Mutating a nanobody against a bacterial DUF2007 protein

The target was a bacterial DUF2007 domain-containing protein, possibly one domain of a longer chain. The site was largely helical, with hydrophobic and acidic patches and an adjoining C-terminal tail. All structures and binding effects described here were predicted by computer, and none is an experimental finding.

Target sequence: MNWVTVHKANGVTAAEILKNMLESFGIPARVSYEAAGKIYGLTMDGMGVAALLVPENRAQEAQDILAEHFTVEA

Starting nanobody: QVQLVESGGGLVQAGGSLRLSCTASGRTSGIFIMAWFRQAPGKERDRVSAILIRSGKTWYHDSVKGRFTISRDNAKNTVYLQMNSLKPEDTAVYYCAAYARSESNPYAYTIYWGQGTQVTVSS

The two are predicted to dock like this:
């Protein structure tokens, strides 16, 4: 099972919120931290980029859900 | 902020049909997904079907594909679940859910739940 990135969030808290949303739809999801978060003293809430990953065969569904969530109101 | 009112549950013979309804009221403009979940005794609550409000795309759990249809009546803020070819394993409490985005945090959302409606399929 290949895991693919479907979103890059501004911080781990944002990524975890989106992970929980996808899991509520039955889509397995993982949060992965960027390598920059391993640089001395730079890993902080809201400072690092966190990737949201899902199984490749669920990626289109996950992307559709995320797009719906972020759709701007008219 | 959002209220969900469900109806349409009941007892039906295997092979029969039921139609569940869920009407959203209150601050509904932030709703971006409506979904049906179900929970059988001793089991976890599972998503059955969902509809993405703006795109209209639908999703179905594999166990109900081809038998259940989710739809939405734009004029009434109502979603339906048409359940055909019902089986005893479909017996559960069915819950309507609405996912509503936060105005202040672009990532935040709230899930509102209905009270649940019992569906019982006799063999």
């Amino acid at each position: 099972m290949n895991w693919v990135t479907v979103h890059k969030a501004n911080g781990v808290t944002a990524a975890e919120i989106l992970k929980n949303m996808l899991e509520s739809f039955g889509i397995p999801a993982r949060v992965s931290y960027e390598a920059a978060g391993k640089i001395y003293g730079l890993t902080m809430d809201g400072m690092g980029v966190a990737a949201l990953l899902v199984p490749e065969n669920r990626a289109q569904e996950a992307q559709d859900i995320l797009a719906e969530h972020f759709t701007v109101e008219a | 902020q959002v209220q969900l009112v469900e109806s349409g549950g009941g007892l039906v013979q295997a092979g029969g049909s039921l139609r569940l309804s869920c009407t959203a009221s209150g601050r509904t403009s932030g709703i971006f997904i409506m979904a049906w979940f179900r929970q059988a005794p001793g089991k976890e609550r599972d998503r059955v079907s969902a509809i993405l409000i703006r795109s209209g795309k639908t999703w179905y759990h594999d166990s109900v594909k081809g038998r259940f249809t989710i739809s939405r009546d734009n004029a009434k803020n109502t979603v339906y679940l048409q359940m055909n070819s019902l089986k005893p394993e479909d017996t559960a409490v069915y819950y309507c859910a609405a996912y509503a985005r936060s105005e202040s945090n672009p990532y935040a959302y709230t899930i509102y739940w209905g009270q649940g409606t019992q569906v019982t399929v006799s063999s």

Residues are numbered sequentially along each chain, without an antibody numbering scheme. Every mutation was made in the nanobody, and each variant was built on and compared with the baseline, the best design up to that point.

1. The first variant had proline in place of Glu103, a CDR3 residue with no steady target contact. It was a better predicted binder and became the baseline. Pro103 packed against target Ala74, while nanobody Phe32 and Arg101 gained contacts with target Val72. Proline may have stiffened the loop, and removing a negative charge probably suited this acidic target.

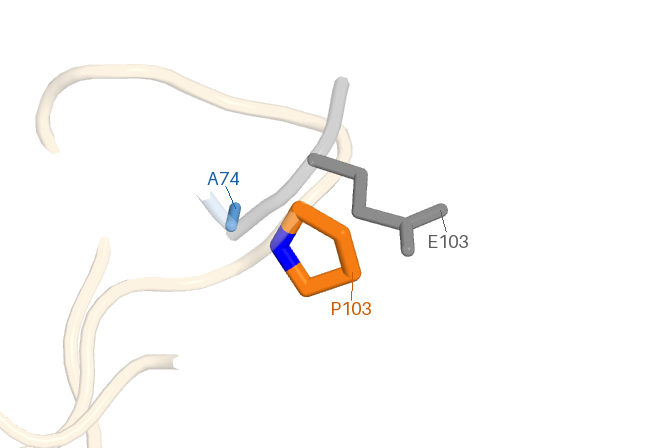
Proline in place of Glu103 near target Ala74, with the old side chain gray, the new one orange and target residues blue. The close-ups each come from a single predicted structure, whose polar contacts are dashed; a bond that most other predictions lack is treated as absent in the text.

2. Two CDR3 mutations came together: threonine in place of Ser102, which grazed target Ala74, and valine in place of Ala108, which grazed target Ile17 and His69. The result was a predicted loss. Neither new residue made steady contact, and nanobody Tyr107 lost its backbone hydrogen bond to His69. Branched side chains may have disturbed the loop, though neither was tested alone.

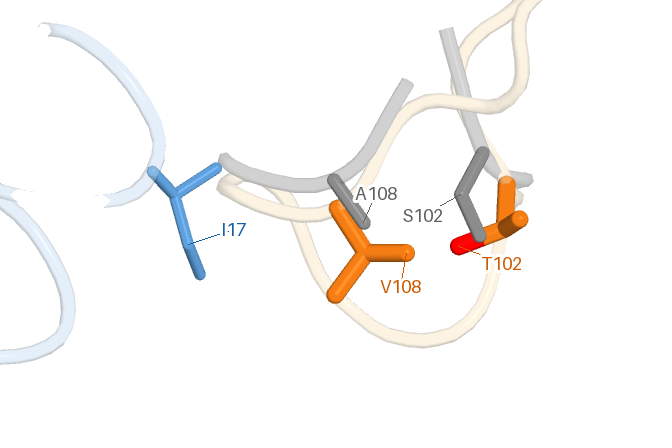
Threonine in place of Ser102 and valine in place of Ala108, with target Ile17.

3. Histidine was tried in place of CDR3 Tyr99, which lay against target Met21 and Phe25 and hydrogen-bonded to Ser24. This variant was a poorer predicted binder. His99 only brushed Ser24 and Phe25, suggesting that the position needed tyrosine's longer reach and hydroxyl group.

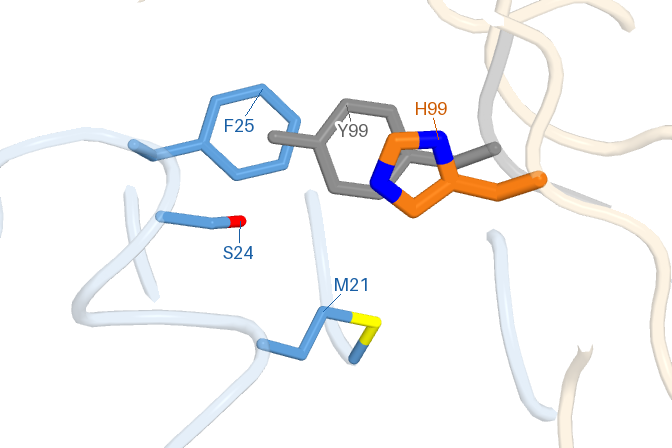
Histidine in place of Tyr99, with target Met21, Ser24 and Phe25.

4. Isoleucine in place of Leu52 altered a CDR2 residue that rested on target Asp64 and Glu68. A large predicted loss followed. The complex could not be placed with confidence, so its contacts offered no explanation. Isoleucine branches closer to the backbone, which may have upset the neighboring CDR2 residues that hydrogen-bonded to Glu68.

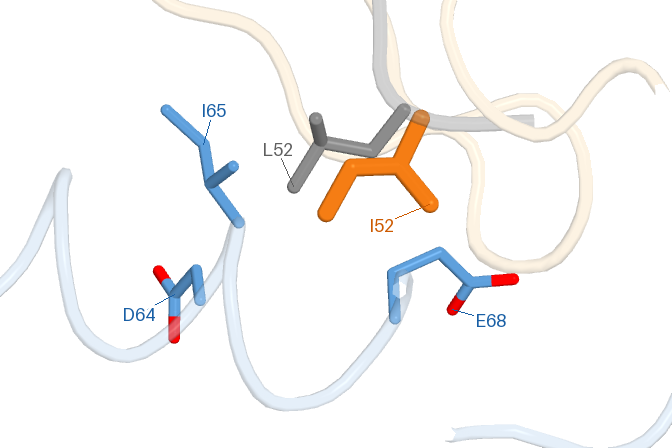
Isoleucine in place of Leu52, with target Asp64, Ile65 and Glu68.

5. Next came glutamate in place of CDR2 Trp59, which packed against target Glu61 and hydrogen-bonded to it. The mutation gave a predicted loss. Glu59 still touched Glu61, but the hydrogen bond was gone, and the two negative charges probably repelled each other.

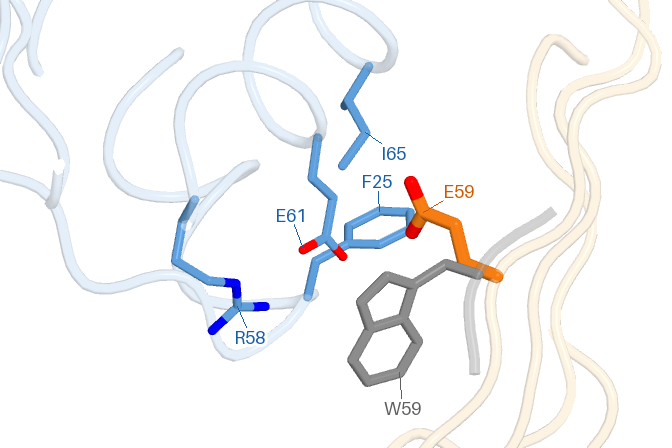
Glutamate in place of Trp59, with target Phe25, Arg58, Glu61 and Ile65.

6. This variant combined isoleucine in place of CDR1 Phe32 with phenylalanine in place of CDR3 Tyr109. Phe32 had covered target Met21, Glu68, His69 and Val72, while Tyr109 lay on target Ile17 and Met21 and hydrogen-bonded to the Met21 backbone. The pair made a poorer predicted binder. Ile32 reached only His69 and Val72, and Phe109 kept its packing and added target Asn20 but lost the hydrogen bond. Either mutation could have been responsible.

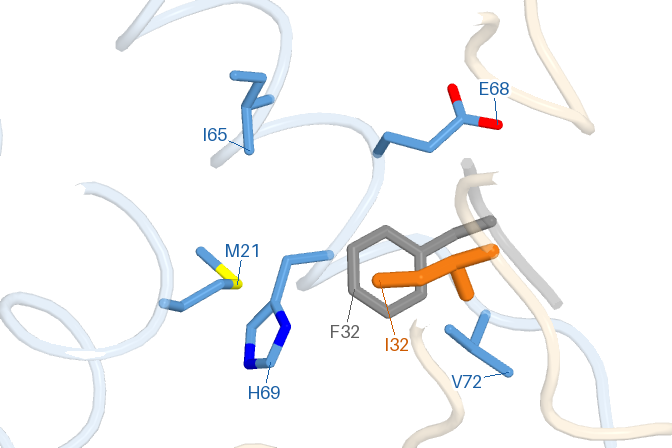
Isoleucine in place of Phe32, with target Met21, Glu68, His69 and Val72.

7. Serine in place of Trp59 again removed the ring that packed against and hydrogen-bonded to target Glu61. This was a predicted gain, and the variant became the baseline. Ser59 made only faint contact with Glu61, so the contacts did not explain the improvement. The ring was evidently dispensable, which pointed to charge as glutamate's likely drawback.

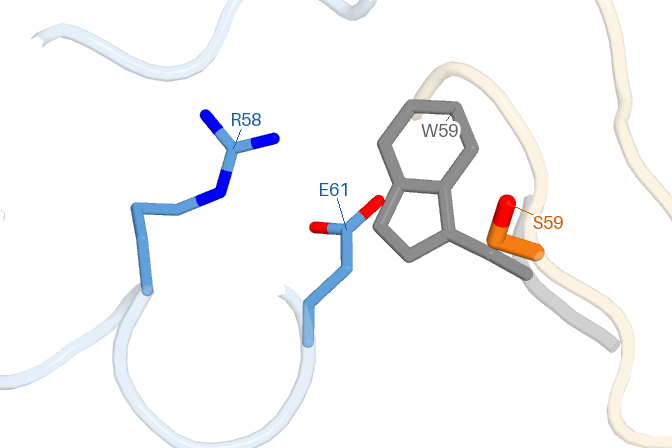
Serine in place of Trp59, with target Arg58 and Glu61.

8. Histidine was put in place of CDR2 Lys57, which packed against target Asp64 and formed a salt bridge with it. The variant was a poorer predicted binder. His57 scarcely reached Asp64. Being shorter and mostly uncharged, it probably could not replace the ion pair.

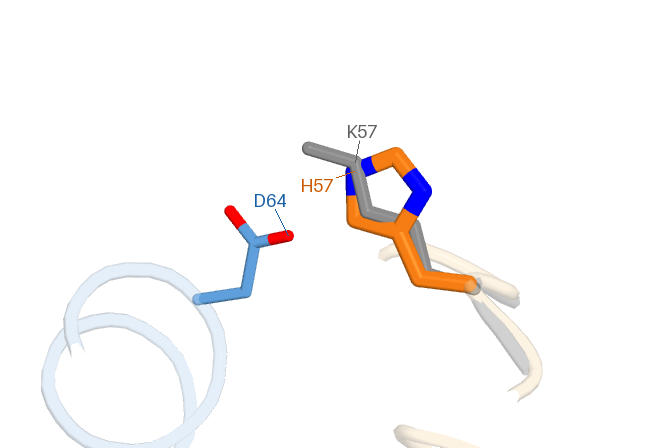
Histidine in place of Lys57, with target Asp64.

9. Arginine in place of Ser59, which grazed target Glu61, accompanied alanine in place of CDR3 Tyr107, which packed against target Ala14, Leu18 and Phe70. Together they produced a large predicted loss. Arg59 touched Glu61 without forming a salt bridge, and Ala107 kept the backbone hydrogen bond to target His69 but lost Phe70. Removing a large ring from a hydrophobic patch was a plausible cause, although arginine may have contributed.

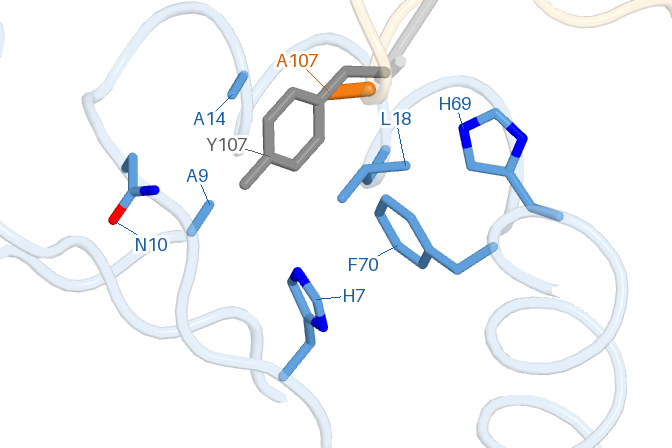
Alanine in place of Tyr107, with target residues including Ala14, Leu18, His69 and Phe70.

10. Serine in place of Ala108 added a hydroxyl to a residue in light contact with target Ile17 and His69. Predicted binding was essentially unchanged, and the baseline was retained. Ser108 made the same faint contacts, so a small polar group seemed tolerable but offered no advantage.

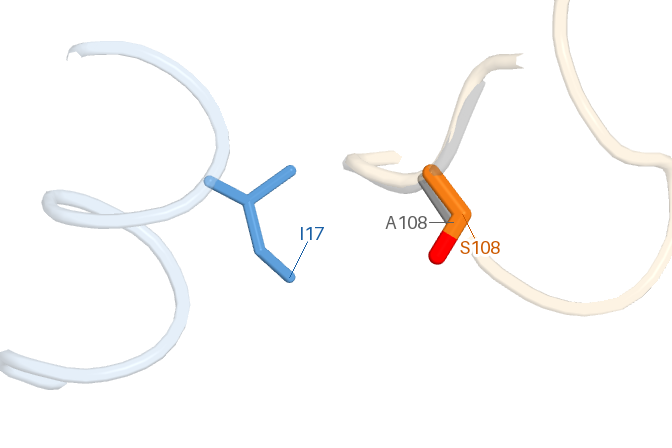
Serine in place of Ala108, with target Ile17.

11. Proline was tried in place of Ile111, a CDR3 residue that only skimmed target Ser24. The outcome was a predicted loss. Pro111 made no steady contact, but so small a difference explained little. Proline may have constrained the backbone unfavorably near the base of the loop.

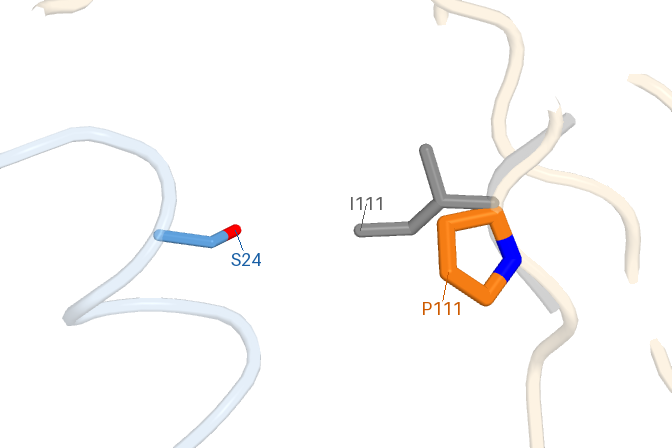
Proline in place of Ile111, with target Ser24.

12. Glutamine in place of Pro106 changed a CDR3 residue that lightly touched target His69 and Phe70. This variant was a better predicted binder and became the baseline. The contacts stayed the same and did not account for the gain. A freer backbone beside nanobody Tyr107 was one possibility.

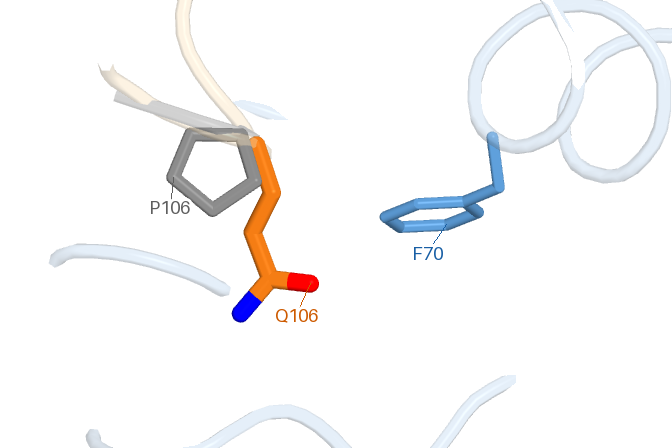
Glutamine in place of Pro106, with target Phe70.

13. Lysine in place of Tyr107 was paired with asparagine in place of Tyr109. Between them, these rings had covered target Ala14, Ile17, Leu18, Met21 and Phe70, and the two residues had hydrogen-bonded to His69 and Met21, respectively. The variant was a far poorer predicted binder. Lys107 merely grazed Ile17 and His69, while Asn109 hydrogen-bonded to His69. Polar side chains apparently could not replace the hydrophobic packing, though their separate effects were unknown.

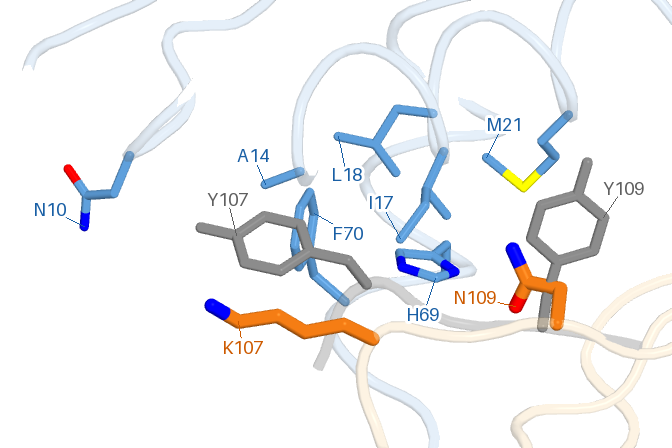
Lysine in place of Tyr107 and asparagine in place of Tyr109, with target residues including Ala14, Ile17, Leu18, Met21 and Phe70.

14. Alanine in place of CDR1 Ile33, which packed against target Phe25 and Ile65, came with glycine in place of Ala108, which skimmed target Ile17 and His69. The combination gave a predicted gain and became the baseline. Ala33 kept only the Phe25 contact, and Gly108 formed a backbone hydrogen bond to His69. Smaller residues may have allowed a closer fit, but neither could be credited alone.

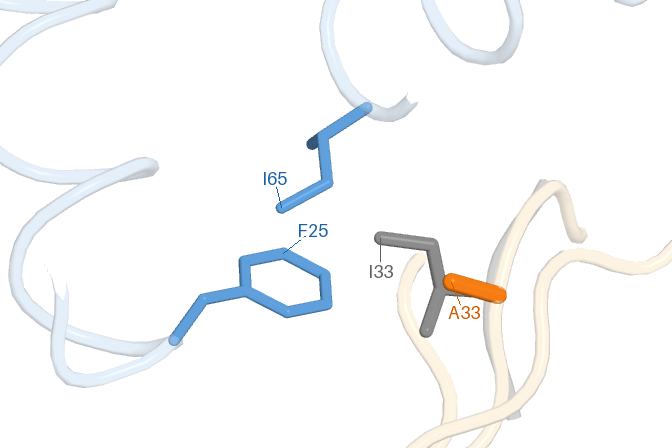
Alanine in place of Ile33, with target Phe25 and Ile65.

15. Lysine was put in place of CDR2 Arg54, whose backbone hydrogen-bonded to target Glu68. There was no appreciable predicted change, and arginine stayed. Lys54 preserved both the charge and the bond, as expected for a contact made through the main chain.

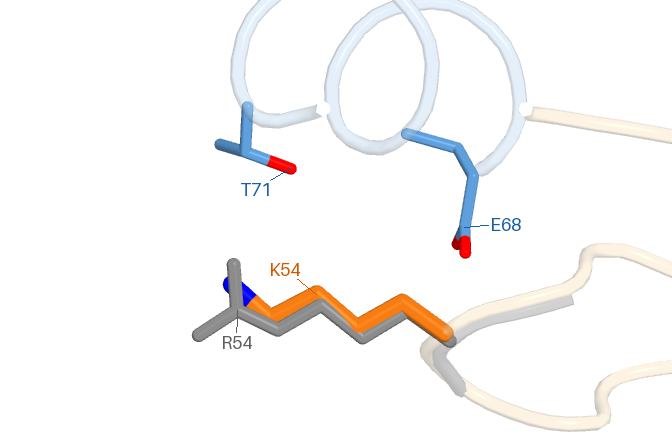
Lysine in place of Arg54, with target Glu68 and Thr71.

16. Methionine in place of Gly108 added a long side chain to a residue whose backbone hydrogen-bonded to target His69. It made a poorer predicted binder. Met108 had no steady contact, and the nanobody shifted on the target, with its Phe32 leaving target Glu68 and its Leu52 leaving target Asp64. The original pose probably had too little room for methionine.

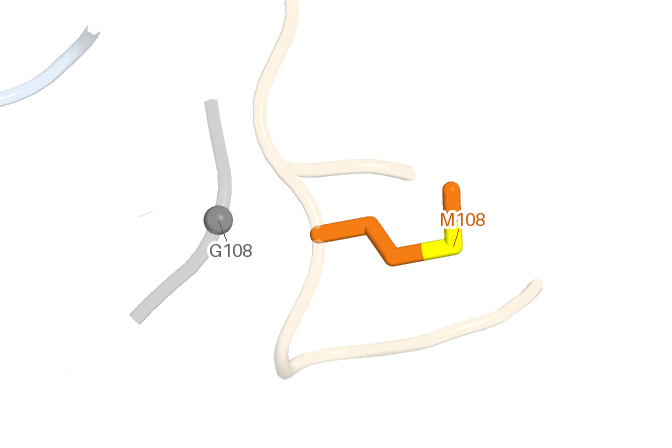
Methionine in place of Gly108, with the old nanobody laid onto the new pose and no target residue close enough to draw.

The best design was variant 14, which carried Ala33, Ser59, Pro103, Gln106 and Gly108. It was a far better predicted binder than the starting nanobody, and its interface was modelled with confidence.

Final nanobody: QVQLVESGGGLVQAGGSLRLSCTASGRTSGIFAMAWFRQAPGKERDRVSAILIRSGKTSYHDSVKGRFTISRDNAKNTVYLQMNSLKPEDTAVYYCAAYARSPSNQYGYTIYWGQGTQVTVSS

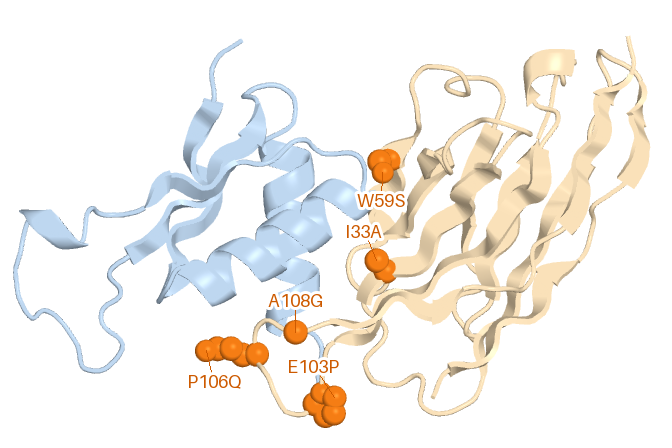
The final complex, with the target pale blue, the nanobody pale orange and side chains that differ from the start shown as orange spheres.

The predictions favored aromatic cover for the target's hydrophobic surface. Nanobody Tyr107 lay on target Ala14, Leu18 and Phe70, Tyr109 on Ile17 and Met21, Tyr99 on Ser24 and Phe25, and Phe32 between Met21 and His69. Only Tyr99 was tested alone, but every variant that replaced one of these rings was a predicted loss.

Along the acidic helix, the predictions favored nanobody Lys57 opposite target Asp64, leucine at 52, and CDR2 backbone hydrogen bonds to target Glu68. Position 59 did best with small, neutral serine, which hydrogen-bonded to target Glu61 in the final model. In CDR3, Arg101 and Pro103 beside the target's tail, glutamine at 106 and a small residue at 108 made up the preferred arrangement. The changes to avoid were negative charge facing target Glu61, histidine at 57 or 99, isoleucine at 52, bulk at 108 and proline at 111.